Interviewer: The target is ribose 5-phosphate isomerase B from Clostridia: MIAIGADHGGFELKEEIRKFLEKEGLDNKDFGAYSTDRVDYPNIAKKICKEVQEGKCEKGILICRSGYGMAMVANKFKGIRSAPCFCTRAAQFSRMHNNSNVLSLGADYITTEEAFKIVKVWLETDFEGGRHQERLDLVTEIENENMK

The starting binder is a nanobody: QVQLQESGGGLVQAGGSLRLSCAASGSISAGNPRGWYRQAPGKEREFVAGIGSFGTAKYADSVKGRFTISRDNAKNTVYLQMNSLKPEDTAVYYCAVRDRIGGYSRLNPEGTYSYWGQGTQVTVSS

Where do they meet?

Designer: At a patch of the target where hydrophobic F20, L26 and L123 lie among acidic E24, E58, E124 and D126. The binder rests F54, in its CDR2 loop, and I101, in CDR3, on this patch and makes several hydrogen bonds to target E124. Numbering is sequential along each chain, not by an antibody scheme. All structures and outcomes here come from comparing computed models, not from measurement.

Interviewer: Do the binder swaps F54N, G55N and R100Y compromise recognition?

Designer: Yes, predicted recognition is badly compromised, so the start remains the baseline. F54 lies against target F20, L26, L123 and their neighbours, while G55 and R100 only graze the surface. A small, polar asparagine probably cannot replace that ring, but this design has no reliable pose to inspect.

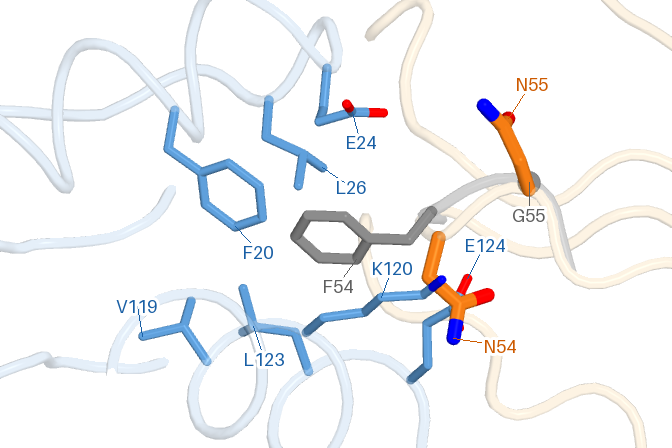
F54N and G55N are overlaid on the baseline pose near target F20, L26 and E124, with old side chains gray, new ones orange and target residues blue. The close-ups each come from a single predicted structure, whose polar contacts are dashed; the discussion ignores those that don't recur across predictions.

Interviewer: How would binding shift with G52L, S53A and R100G?

Designer: It would probably strengthen, and this design becomes the baseline. In CDR2, L52 rests against target E124, which glycine hardly reached. A53 gives up serine's backbone hydrogen bond to E124 and meets target L26. In CDR3, position 100 still just brushes target E58, and I101 loses target I2. The added nonpolar contact in CDR2 plausibly outweighs the losses.

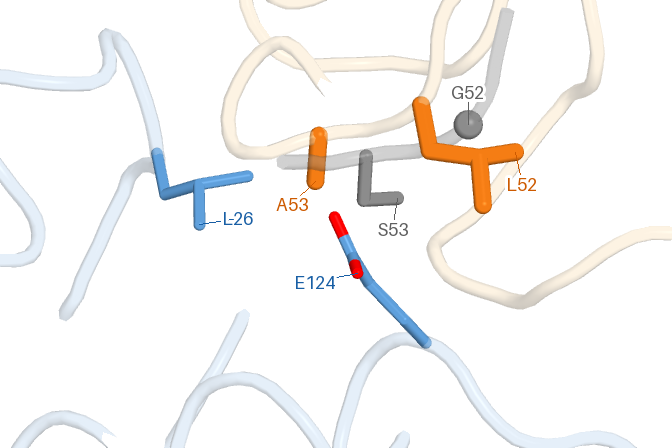
S53A and G52L are shown beside target L26 and E124.

Interviewer: Rate G31F, L52N and I101N as a modification.

Designer: Very harmful, most likely, so the baseline stays. No dependable pose emerges. L52 and I101 both offer the target hydrocarbon surface, which asparagine would replace poorly. G31, in CDR1, bonds backbone to backbone with target G25, where a ring might not fit. Any of these could be responsible.

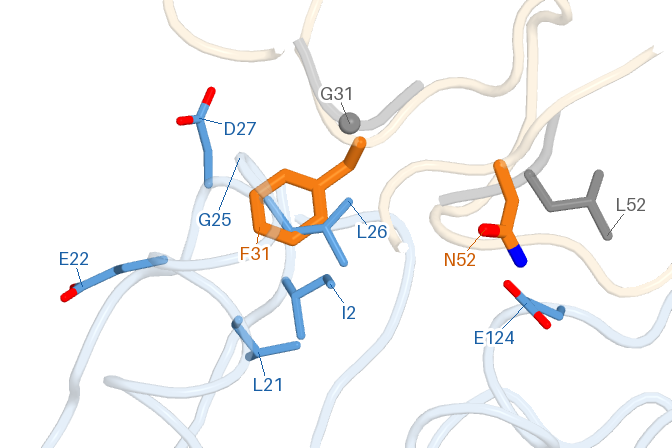
G31F and L52N are overlaid on the baseline pose near target G25, L26 and E124.

Interviewer: Can I order R98G with S114A without worrying about losing binding?

Designer: Yes, binding is predicted to improve, and both CDR3 swaps join the baseline. R98's salt bridge to target D126 disappears, but binder Y104 and S105 gain backbone hydrogen bonds to that aspartate. I101 trades packing against target E58 for I2, and CDR1 loses its bonds to target G25. Glycine may let CDR3 settle differently, although S114A, with no lasting contact before or after, could contribute indirectly.

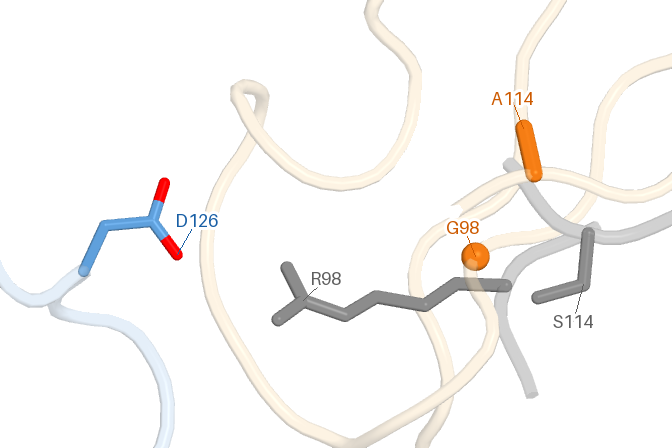
R98G and S114A are shown with target D126.

Interviewer: Do S29R, G103Y and Y104F compromise recognition?

Designer: Yes, severely in the prediction, and none is kept. In CDR3, G103 makes backbone hydrogen bonds to target E124 and D126; tyrosine lies across that stretch without them. F104 also loses its predecessor's backbone bond to D126, and R29, in CDR1, scarcely reaches target D27. Side-chain bulk seems a poor substitute for close backbone pairing.

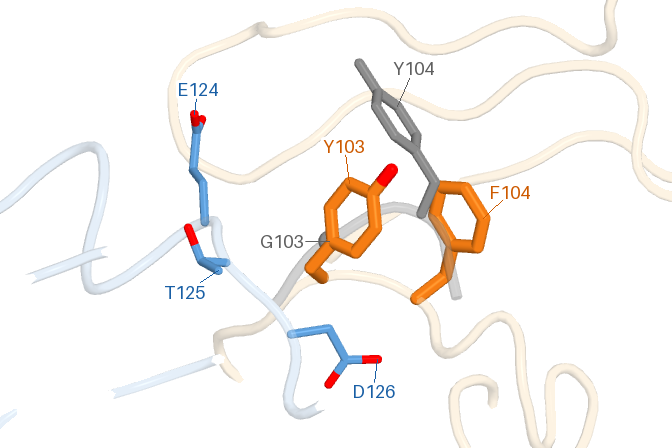
G103Y and Y104F are shown against target E124, T125 and D126.

Interviewer: What happens to binding if the binder takes on F54D, T56I and S105T?

Designer: It would likely weaken sharply, leaving the baseline unchanged. Without a trustworthy pose, I can only reason from what is removed. Aspartate replaces the ring with a negative charge near target E24 and E124. Isoleucine lacks the hydroxyl T56 offers to E124, and threonine's extra methyl might disturb S105's fit against target D126.

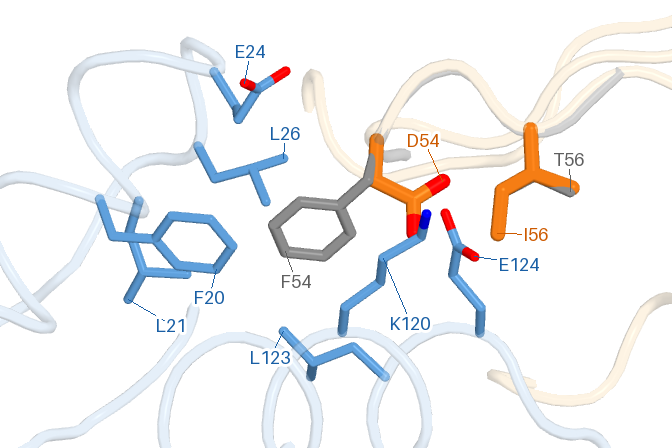
F54D and T56I are overlaid on the baseline pose near target F20, E24 and E124.

Interviewer: How do you rate S29T with F54P?

Designer: Strongly harmful, most likely, and neither carries forward. The binder cannot be placed with confidence. S29 has no stable contact in the baseline, so suspicion falls on the proline, which removes the aromatic ring and constrains a backbone that hydrogen-bonds to target E124.

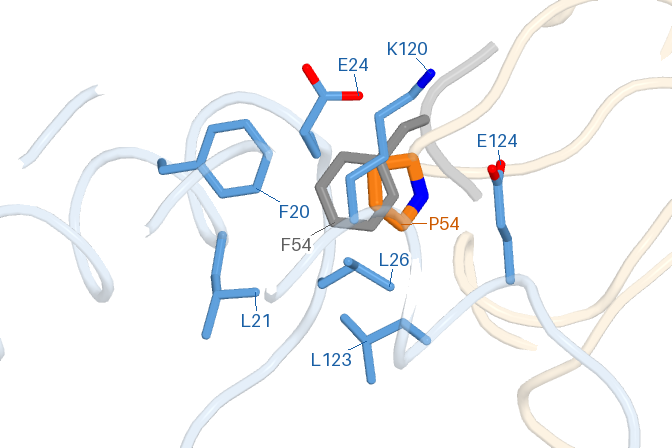
F54P is shown among target F20, L26, L123 and E124.

Interviewer: Is it safe to order F54N, G100A and G103R?

Designer: No, predicted binding drops steeply, so the baseline holds. Again there is no settled pose. G100 hardly meets the target, but the other swaps alter both the hydrophobic contact in CDR2 and the CDR3 glycine that bonds to target E124 and D126. Both loops may lose their grip together.

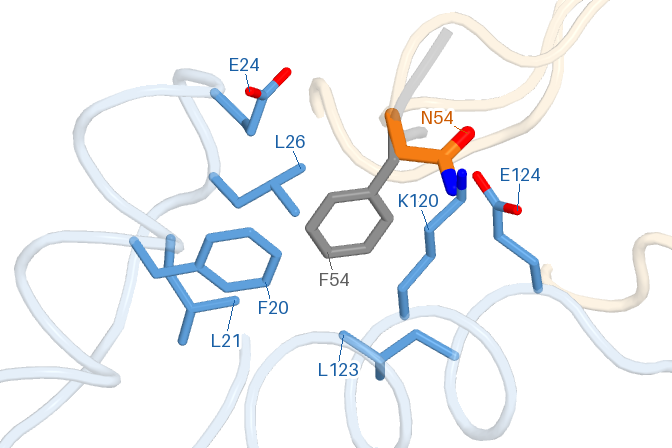
F54N is overlaid on the baseline pose near target F20, L26 and L123.

Interviewer: Does G55L with T56S compromise recognition?

Designer: Yes, modelled recognition is worse, though less drastically, and the baseline stays. L55 gains contact with target K120 and E124, including a backbone hydrogen bond. However, S56 loses threonine's bond to E124, and binder Y104 loses its bond to target D126. Keeping a hydroxyl evidently does not guarantee keeping its hydrogen bond.

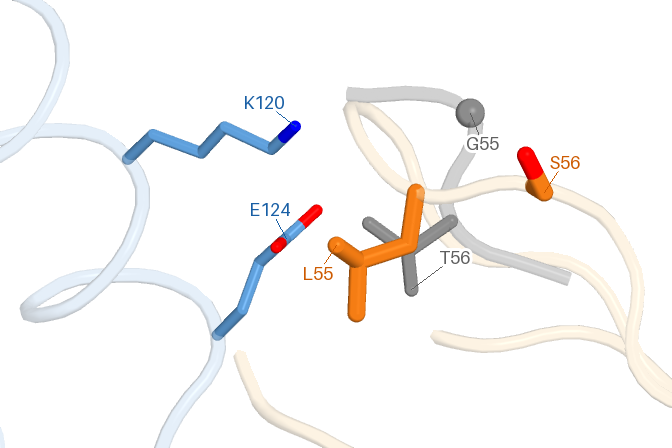
G55L and T56S are shown beside target K120 and E124.

Interviewer: How would binding respond to A53S and G103L?

Designer: It would likely weaken a great deal, so both are dropped. The pose is too uncertain to read. Serine puts a polar group back where A53 meets target L26, while leucine may crowd the close approach of G103 to target E124 and D126.

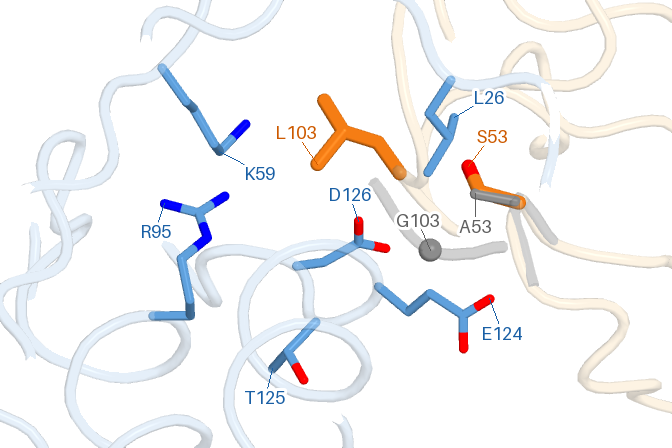
G103L and A53S are shown with target L26, E124 and D126.

Interviewer: Rate F54Y together with Y104H.

Designer: Very harmful, most likely, and the baseline is unchanged. H104 keeps the backbone bond to target D126. Y54 gains a hydrogen bond to the backbone of target F20 but no longer packs against L21, L123 or E124. Its hydroxyl may pull the ring away from those residues, though the contacts do not fully explain so large a drop.

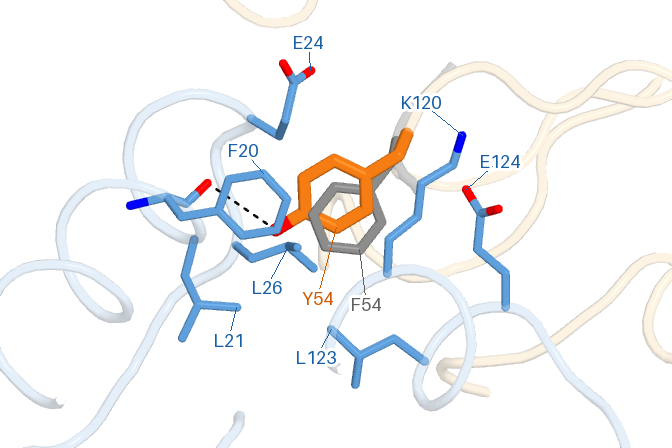
F54Y is shown among target F20, L21, L26 and L123.

Interviewer: Can I order A30N, G100N and S105V and expect to keep binding?

Designer: No, binding is expected to fall a long way, so none is retained. S105 nestles against target D126 and hydrogen-bonds to it; valine, with no hydroxyl, makes no lasting contact. N100 gains contact with target E58, and N30 stays marginal. Binder A53 and I101 also lose target L26 and L123 respectively, suggesting a disturbance across both loops.

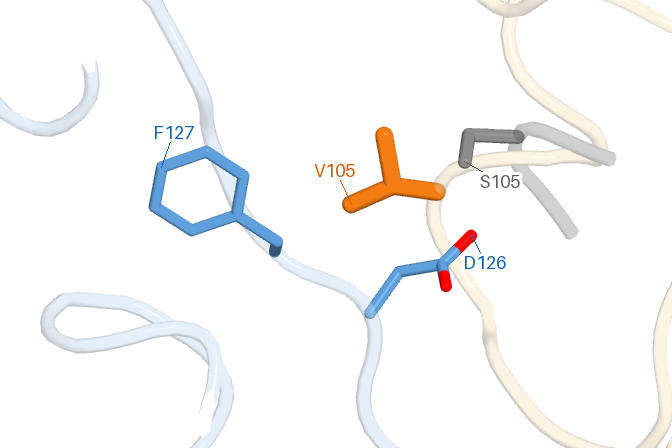
S105V is shown beside target D126 and F127.

Interviewer: Do A57T and I101F compromise recognition?

Designer: No, predicted recognition improves, and this design becomes the baseline. F101 keeps isoleucine's contacts with target I2 and L123 and its backbone bond to E58, while adding packing against L26 and E58. Binder G102 gains a backbone-to-backbone bond with target L123. The larger ring probably fills this surface better. Position 57, in CDR2, makes no steady contact either way, though its effect is not isolated.

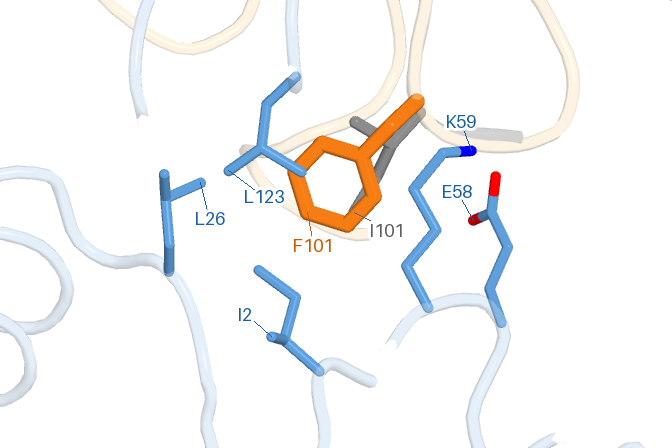
I101F is shown among target I2, L26, E58 and L123.

Interviewer: How would binding shift with G100K and G103R?

Designer: It would probably weaken greatly, so the baseline stands. Positive charges might seem suited to target E58, E124 and D126, yet no convincing pose forms. As with tyrosine and leucine at 103, I suspect the side chain obstructs the backbone bonding that glycine allows.

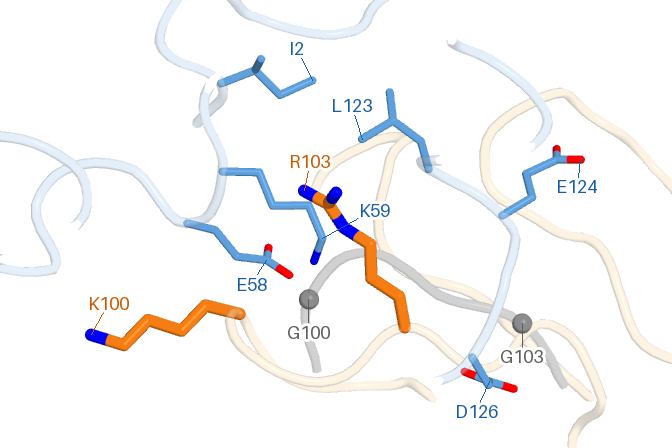
G103R and G100K are overlaid on the baseline pose near target E58, E124 and D126.

Interviewer: What is your rating of G31W, F54W and Y104Q?

Designer: Very harmful, most likely, and none is adopted. W31 reaches target I2, L21, L26 and L123, while binder A53 and F101 lose L26 and G102 loses its bond to L123. W54 loses target E24, L123 and E124, though it gains V119. Q104 bonds to target E124 instead of D126. The tryptophans may be displacing contacts that already fit well.

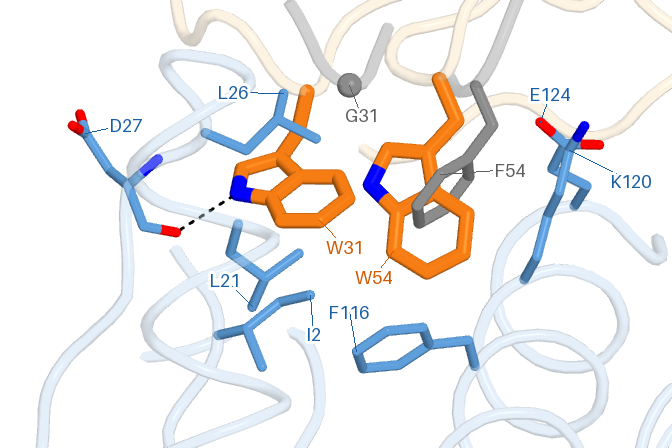
F54W and G31W are shown with target I2, L21, L26 and K120.

Interviewer: Which design is best overall?

Designer: The one carrying G52L, S53A, A57T, R98G, R100G, I101F and S114A. It is predicted to bind far better than the start, with a confidently modelled interface. Its sequence is: QVQLQESGGGLVQAGGSLRLSCAASGSISAGNPRGWYRQAPGKEREFVAGILAFGTTKYADSVKGRFTISRDNAKNTVYLQMNSLKPEDTAVYYCAVGDGFGGYSRLNPEGTYAYWGQGTQVTVSS

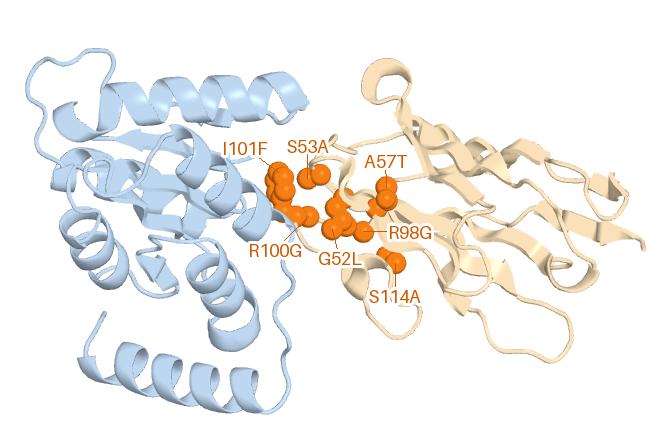
The final complex shows the target in pale blue and the binder in pale orange, with side chains that differ from the start as orange spheres.

Interviewer: What does this target want from a binder?

Designer: The predictions favor phenylalanine at binder positions 54 and 101, sharing target L26 and L123. In CDR2, they favor nonpolar L52 and A53, with T56 hydrogen-bonding to target E124. In CDR3, they favor glycines at 98 and 100, backbone bonds from residues 102 to 105 to target L123, E124 and D126, and a small hydroxyl side chain at 105.

Every swap comes with others, so these preferences are inferences. Still, every design that replaces F54, even with another aromatic, fares far worse, as does every design that adds a side chain at 103. The predictions favor leaving both alone and avoiding extra bulk that costs existing hydrogen bonds to target E124 and D126.